Sequence edits to a minibinder against a YXWGXW repeat-containing protein

The target is a YXWGXW repeat-containing protein from a Cloacimonadota bacterium, or possibly one domain of it.

Target sequence: MEVMMKVLRKLNWLLLFGFILTTSCTAGTVYVRQTPPKVIVEVKPAKPYKTAVWISGYWKWNKRRHKYVWINGHWKKVKHGKTWKTGFWKQTPQGWIWVKGYWK

Starting binder sequence: SIQMIIQKNIAAIAEYVDIAMDVKEVVEGGGKPSKSNFELYQEGKAEGKVLKKELKSELKNTKVSPQTRKIAELLIEAAELLLN

The predicted pose of the binder on its target:
């Protein structure tokens, strides 16, 4: 998991800076014109341990495939002293943007 | 050219690594990935195998700048992670 995250960060850096260097007009937030589908009501599997918090499934925009893909929810170890804030799709005049969940 | 291979594949491989991370996180959390997400995960493995082959061949057969070599090697590393 850690190695994959480091590689993904490097790839995203190349895409961000390479894209800026090869085009003069691109930076900033990715907006999706298509309305997200209704969330799927999930049946949670059994808690794997007492301090697990449920991370809800969500529709993730797949830019290359031009469609929403459902990501199933899962249990995650609670961060001590913190609460999980669920992500959501926010509608704006420019389209829809994903507001990522985070630990508060 | 190797620059074209990199340009065509860098966004795709980043997407497949992201998908693989989603799948692995769900499985580690005791869940099952959705059918569609698992299919994309498997597609990423197949495309990673092809990309790794192409990049290794180009690095062997073509003189490349140190910067281009580093980027190609990063893509090969990403592909290897997908195959594991």
């Amino acid at each position: 998991m850690e190695v994959m995250m480091k590689v993904l960060r490097k790839l995203n850096w190349l895409l961000l800076f390479g894209f800026i260097l090869t085009t003069s007009c691109t930076a900033g937030t990715v907006y999706v014109r298509q309305t997200p589908p209704k969330v799927i009501v999930e049946v949670k599997p059994a808690k794997p341990y007492k301090t697990a918090v449920w991370i809800s499934g969500y529709w993730k925009w797949n830019k290359r495939r031009h469609k929403y893909v459902w990501i199933n929810g899962h249990w995650k170890k609670v961060k001590h002293g913190k609460t999980w804030k669920t992500g959501f799709w926010k509608q704006t005049p420019q389209g829809w943007i994903w507001v990522k969940g985070y630990w508060k | 050219s190797i620059q074209m291979i990199i340009q065509k594949n860098i966004a795709a491989i980043a997407e497949y690594v992201d998908i693989a991370m989603d799948v692995k996180e769900v499985v580690e959390g005791g869940g099952k990935p959705s059918k569609s997400n698992f299919e994309l995960y498997q597609e990423g493995k197949a495309e990673g195998k092809v990309l790794k082959k192409e990049l290794k061949s180009e690095l062997k057969n073509t003189k490349v700048s140190p910067q281009t070599r580093k980027i190609a090697e990063l893509l090969i590393e990403a592909a290897e992670l997908l195959l594991n």

All structures here are computed, and every statement about binding is a prediction drawn from a modeled interface, not a measurement.

If p.Glu77Lys is made in helix 3, the binder is predicted to bind far worse than the starting design. Glu77 rests against target Val7, whereas the variant cannot be placed on the target with confidence. The charge reversal may be unfavorable near target Lys10, although the Val7 contact alone does not explain the result.

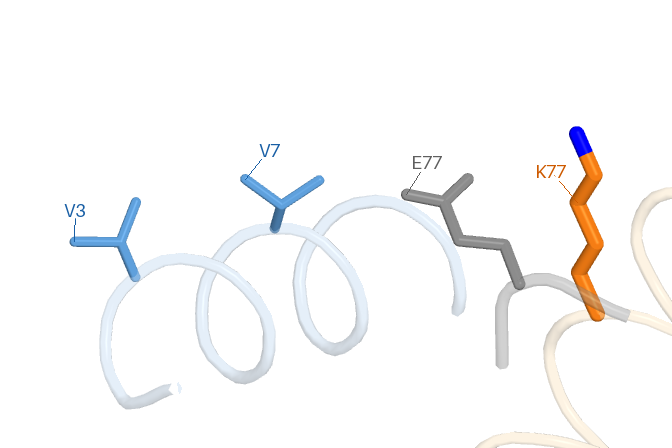
Binder edit p.Glu77Lys, with the old side chain in gray, the new one in orange, and target Val3 and Val7 in blue. Only one of the repeated predictions is pictured each time, with dashes for its possible hydrogen bonds; the description keeps to bonds found in a majority of the models.

For this binder, p.Gly29Tyr in helix 1 is expected to hinder binding severely. Gly29 makes a main-chain hydrogen bond with the backbone of target Trp75, and no reliable complex emerges with tyrosine. Such a close approach of two backbones probably leaves little room for a ring.

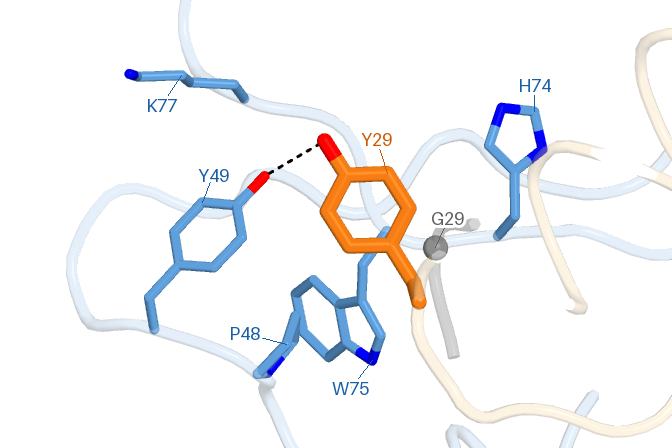
Binder edit p.Gly29Tyr with target Pro48, Tyr49, His74, Trp75 and Lys77.

The next design combines p.Ile10Leu, p.Glu15Asp and p.Gly30Arg, and its predicted binding is greatly weakened. Beforehand, Ile10 lies against target Leu11, Leu14 and Leu15, and loop residue Gly30 grazes target Pro45. Glu15 hydrogen-bonds to target Asn62 and forms salt bridges with target Arg64 and Arg65. The variant has no dependable placement. The shorter aspartate may fail to reach the arginines, but the edits cannot be separated.

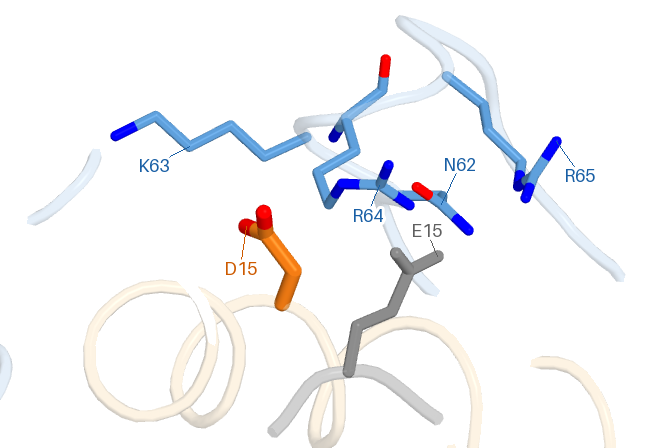
Binder edit p.Glu15Asp, overlaid on the earlier pose, with target Asn62, Lys63, Arg64 and Arg65.

If p.Ala14Tyr is made in helix 1, the binder is predicted to bind far better. Ala14 touches target Leu11, while tyrosine lies against target Leu15 and hydrogen-bonds to target Asn12. A nonpolar ring with a hydroxyl tip plausibly suits this helix, where a polar side chain sits among leucines. Nearby, binder Ala11 exchanges target Leu15 for Arg64. This design becomes the current lead, on which edits are now made.

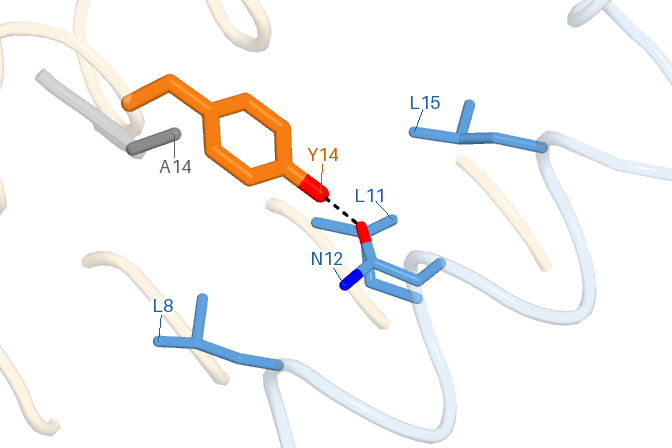
Binder edit p.Ala14Tyr with target Leu8, Leu11, Asn12 and Leu15.

Together, p.Ile13Ala, p.Ser36Glu and p.Leu74Glu strongly hinder modeled binding and are dropped. Ala13 meets target Leu11, and Glu36 gains a salt bridge with target Lys67. However, Leu74 in helix 3 contacts target Lys10, Leu11 and Leu14, whereas glutamate only brushes Leu14. Binder Tyr14 also loses its hydrogen bond. Placing a charge against a largely hydrophobic surface is a likely cost, though it is not tested alone.

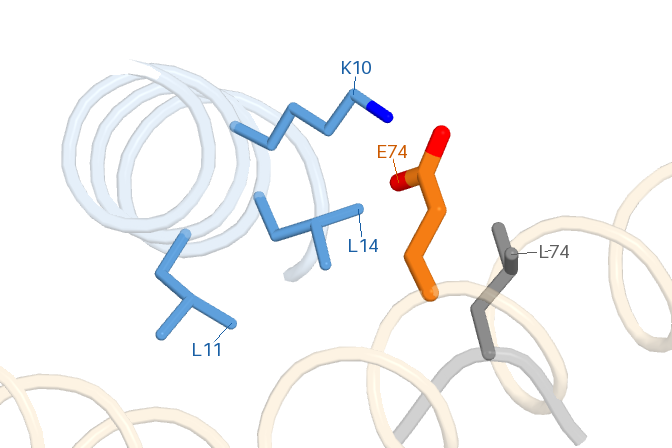
Binder edit p.Leu74Glu with target Lys10, Leu11 and Leu14.

With p.Leu40Val in helix 2, predicted binding is greatly weakened relative to the current lead. Leucine reaches target Arg65, Lys67 and Val69, and valine loses Lys67. Binder Glu15 also gives up its hydrogen bond to target Asn62. New salt bridges from binder Glu39 and Glu43 to target Arg65 do not compensate, suggesting that leucine's length and shape matter here.

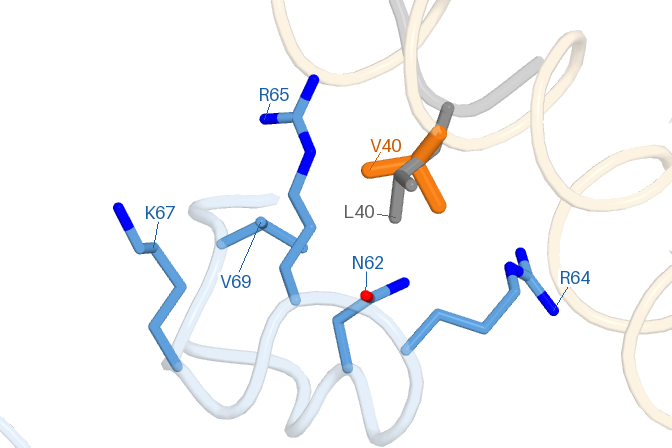
Binder edit p.Leu40Val with target Asn62, Arg64, Arg65, Lys67 and Val69.

If p.Ile19Thr, p.Ala20Gly and p.Ser36Glu are made, the binder is expected to bind better. Neither Thr19 nor Gly20 keeps a consistent contact with the target. In helix 2, Ser36 only skims target Val69 and Trp70, whereas glutamate lies along target Lys67 and Val69 and forms a salt bridge with the lysine. That pairing is a plausible source of the gain, but it is not isolated, and it did not rescue the earlier design containing it. All three edits enter the current lead.

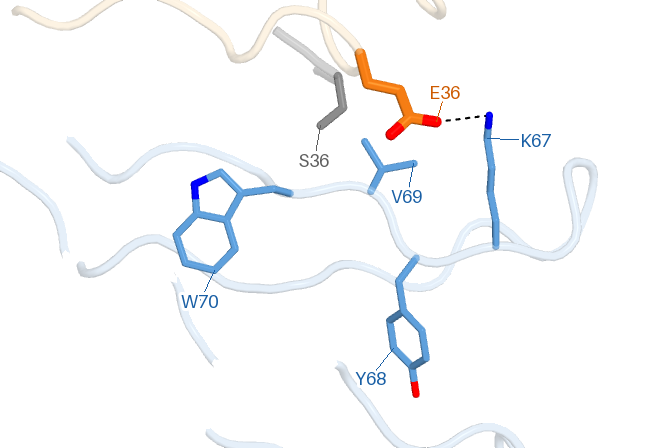
Binder edit p.Ser36Glu with target Lys67, Tyr68, Val69 and Trp70.

For this binder, the combination of p.Ile13Ala, p.Met21Phe and p.Gly44Ala greatly hinders predicted binding. Position 13 loses its contact with target Leu11, and position 44 stays off the interface. Met21 has no persistent partner in the current lead, while phenylalanine meets target Met4 and Leu8. The binder shifts, and its Glu15 loses both arginine salt bridges, which may outweigh the added hydrophobic contact.

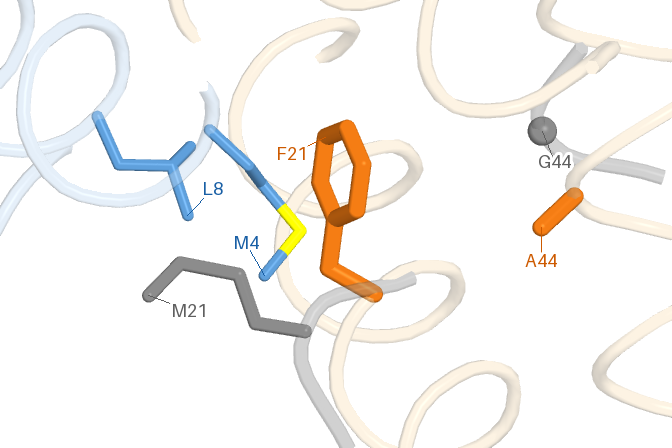
Binder edits p.Met21Phe and p.Gly44Ala with target Met4 and Leu8.

For p.Glu15Asp, p.Val26Tyr and p.Gly30Ile together, the prediction is much weaker binding than the current lead. Before the edits, Glu15 pairs with target Arg64 and Arg65, Val26 touches target Asn72, and Gly30 lies just within reach of target Pro45 and Pro48. Afterward, the binder's position is uncertain. Either the shorter acid or the added bulk could be responsible.

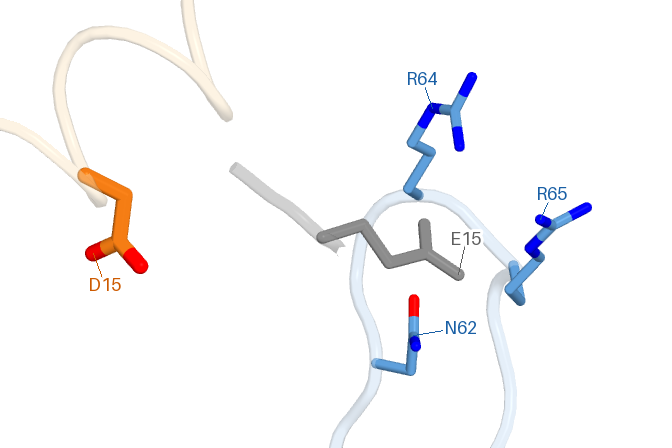
Binder edit p.Glu15Asp, superposed on the earlier pose, with target Asn62, Arg64 and Arg65.

If p.Glu47Tyr is made in helix 2, the binder is predicted to bind worse. Glu47 forms salt bridges with target Arg64 and Arg65, whereas the neutral tyrosine finds no lasting partner. Binder Glu15 also loses its bridge to target Arg65. This basic patch appears to favor a second acid alongside Glu15.

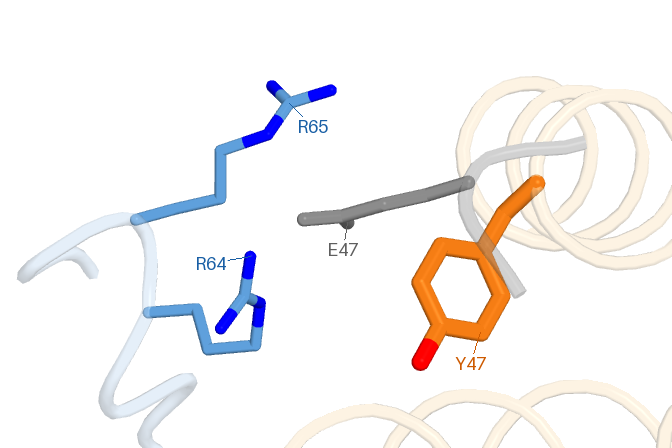
Binder edit p.Glu47Tyr with target Arg64 and Arg65.

In helix 3, p.Ala78Met is predicted to be roughly binding-neutral. Alanine makes only marginal contact with target Val7, and methionine settles against it. The extra hydrophobic contact brings no clear benefit, and the current lead keeps alanine.

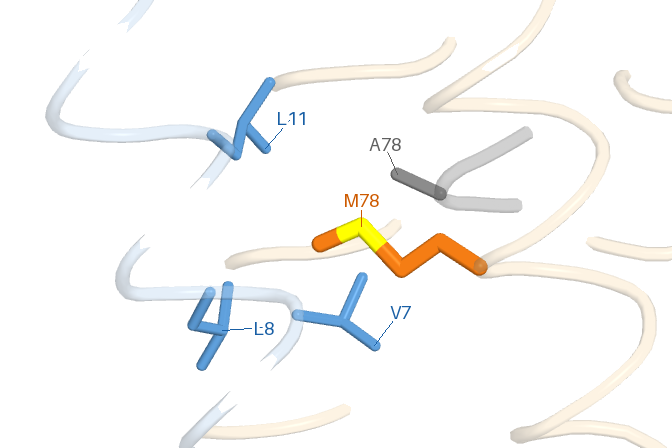
Binder edit p.Ala78Met with target Val7, Leu8 and Leu11.

With p.Lys24Leu, p.Gly29Lys and p.Glu36Ile, computed binding falls far below that of the current lead. Lys24 ordinarily touches target Met1, Gly29 bonds to the backbone of target Trp75, and Glu36 pairs with target Lys67. No trustworthy arrangement is found for the variant. Isoleucine cannot form the salt bridge, and lysine may crowd the backbone contact, but their separate effects are unknown.

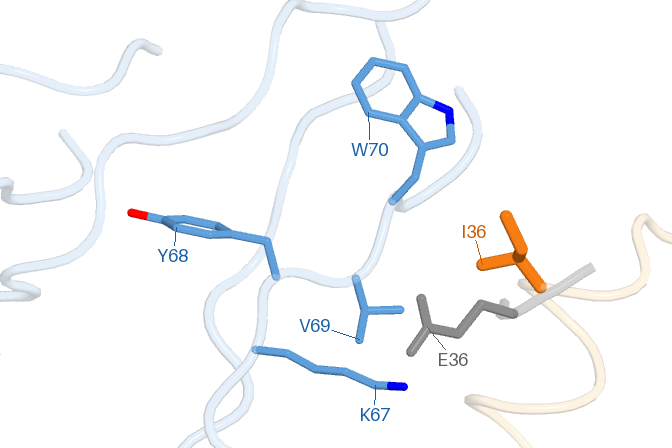
Binder edit p.Glu36Ile with target Lys67, Tyr68, Val69 and Trp70.

If p.Glu15Asp, p.Asp22Glu and p.Leu81Met are made, the binder is expected to bind far worse. Asp15 holds neither target Arg64 nor Arg65. Glu22 keeps the salt bridge to target Lys60 but trades contact with target Ile71 for a hydrogen bond to target Tyr58, while Met81 touches target Val7 as leucine did. Every design containing Asp15 fares poorly, consistent with a need for glutamate's reach, although that edit never appears alone.

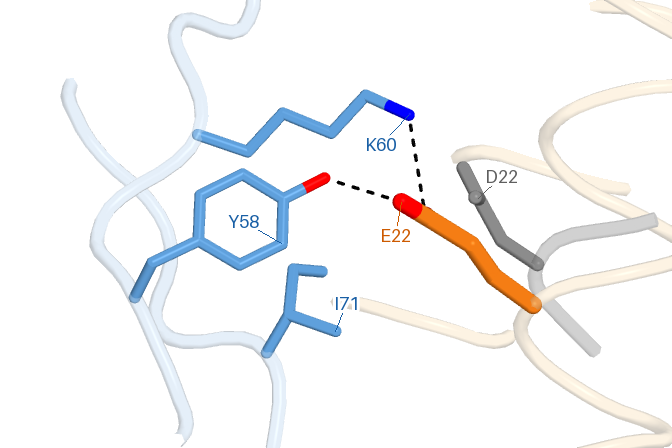
Binder edit p.Asp22Glu with target Tyr58, Lys60 and Ile71.

For this binder, p.Gly30Phe sharply hinders predicted binding. Gly30 sits in the loop after helix 1, lightly touching target Pro45 and Pro48, and the variant yields no well-defined complex. The loop may need a backbone conformation accessible to glycine, or may lack space for a large side chain. Either would also fit the designs carrying arginine or isoleucine here.

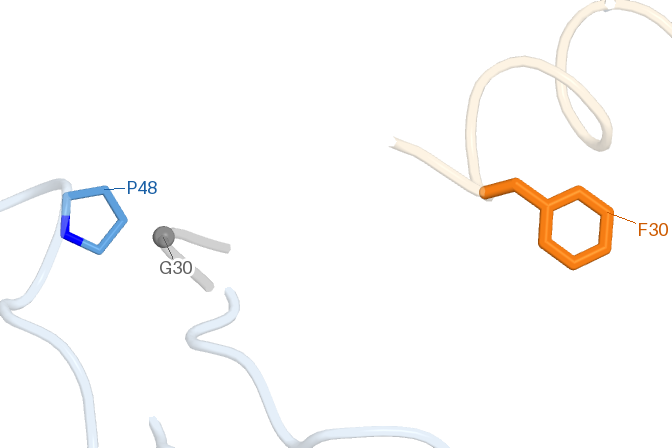
Binder edit p.Gly30Phe, overlaid on the earlier pose, with target Pro48.

With p.Ala78Thr, predicted binding is essentially unchanged relative to the current lead. Threonine grazes target Val7, as alanine does, and also target Leu14. Taken with the methionine result, this suggests a tolerant position at the edge of the interface. The edit is not retained.

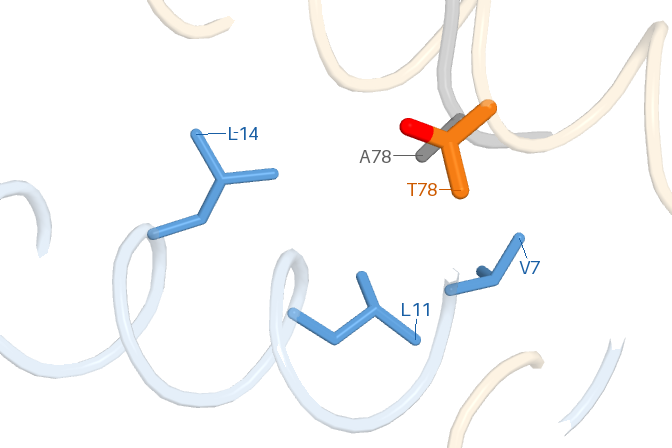
Binder edit p.Ala78Thr with target Val7, Leu11 and Leu14.

If p.Glu43Asp is made in helix 2, the binder is predicted to bind far worse. Glu43 hardly reaches target Arg65, whereas aspartate forms a salt bridge with it and touches target Arg64. However, the binder moves, breaking the bridge from its Glu15 to target Arg65 and the hydrogen bond from its Ser34 to the backbone of target Trp70. The local gain seems to come at the expense of the wider fit.

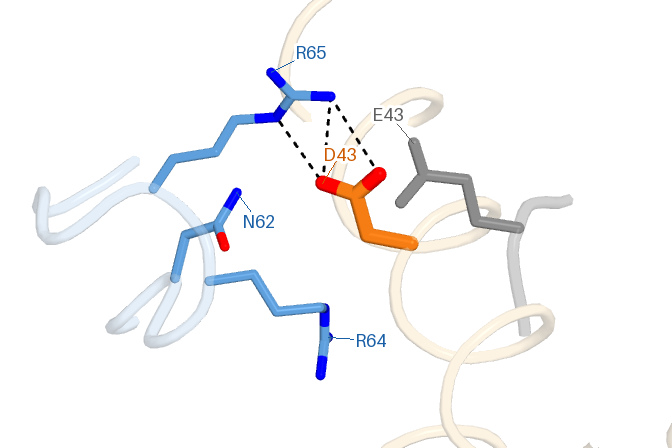
Binder edit p.Glu43Asp with target Asn62, Arg64 and Arg65.

For this binder, p.Gly29Ser greatly hinders modeled binding. Serine touches target His74, but the backbone hydrogen bond to target Trp75 disappears. The binder is displaced, and its Glu15 again loses the bridge to target Arg65. With tyrosine and lysine also appearing in poorly ranked designs, even a small side chain seems too much here.

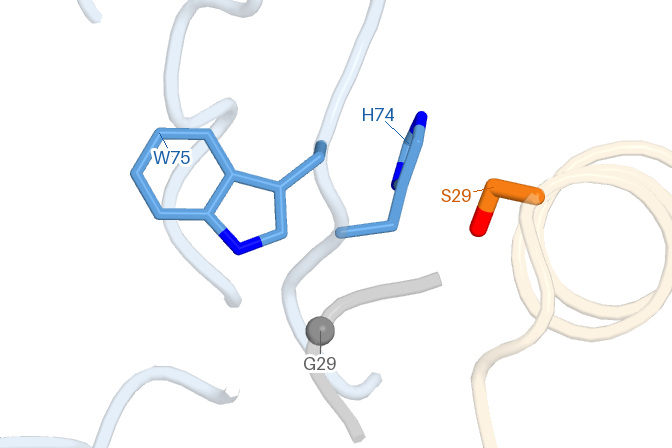
Binder edit p.Gly29Ser, with the old binder overlaid on the new pose, beside target His74 and Trp75.

The best design overall carries p.Ala14Tyr, p.Ile19Thr, p.Ala20Gly and p.Ser36Glu. It is predicted to bind far better than the starting design, and its interface is modeled with confidence.

Final binder sequence: SIQMIIQKNIAAIYEYVDTGMDVKEVVEGGGKPSKENFELYQEGKAEGKVLKKELKSELKNTKVSPQTRKIAELLIEAAELLLN

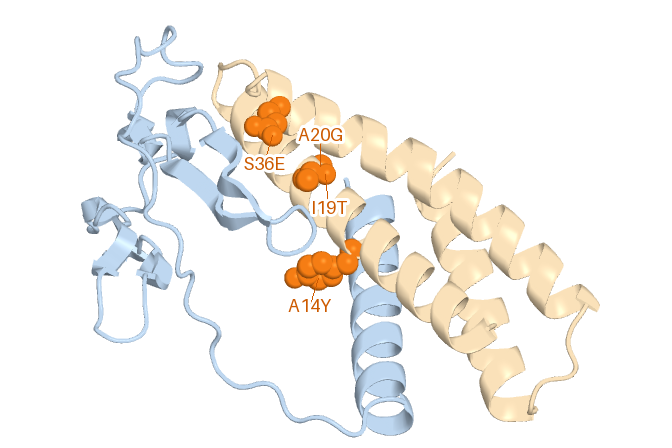
The final complex, with the target in pale blue, the binder in pale orange, and side chains that differ from the start as orange spheres.

The predictions favor a binder that covers the target's hydrophobic helix, from Val7 to Leu15, with nonpolar side chains at binder positions 10, 13, 17, 74, 75, 81 and 82. Tyrosine at position 14 gives the only gain traced to a single edit. In the final model it keeps its contact with target Leu15, though not the hydrogen bond to target Asn12. Against the target's basic residues, the predictions favor acids: binder Glu15 and Glu47 for target Arg64 and Arg65, binder Asp18 and Asp22 for target Lys60, and binder Glu36 for target Lys67, with binder Leu40 resting on target Arg65 and Val69. They also favor glycine at binder positions 29 and 30, beside the hydrogen bonds that binder Gly29, Lys32 and Ser34 make to target Trp75, Asn72 and Trp70, respectively.

They disfavor replacing either glycine, shortening binder Leu40 or Glu43, removing the charge of binder Glu47, or reversing that of binder Glu77, which pairs with target Lys10 in the final model. Aspartate at position 15 and glutamate at position 74 also look unfavorable, on evidence from combined edits only. A new contact is not expected to help when it moves the binder off its existing ones.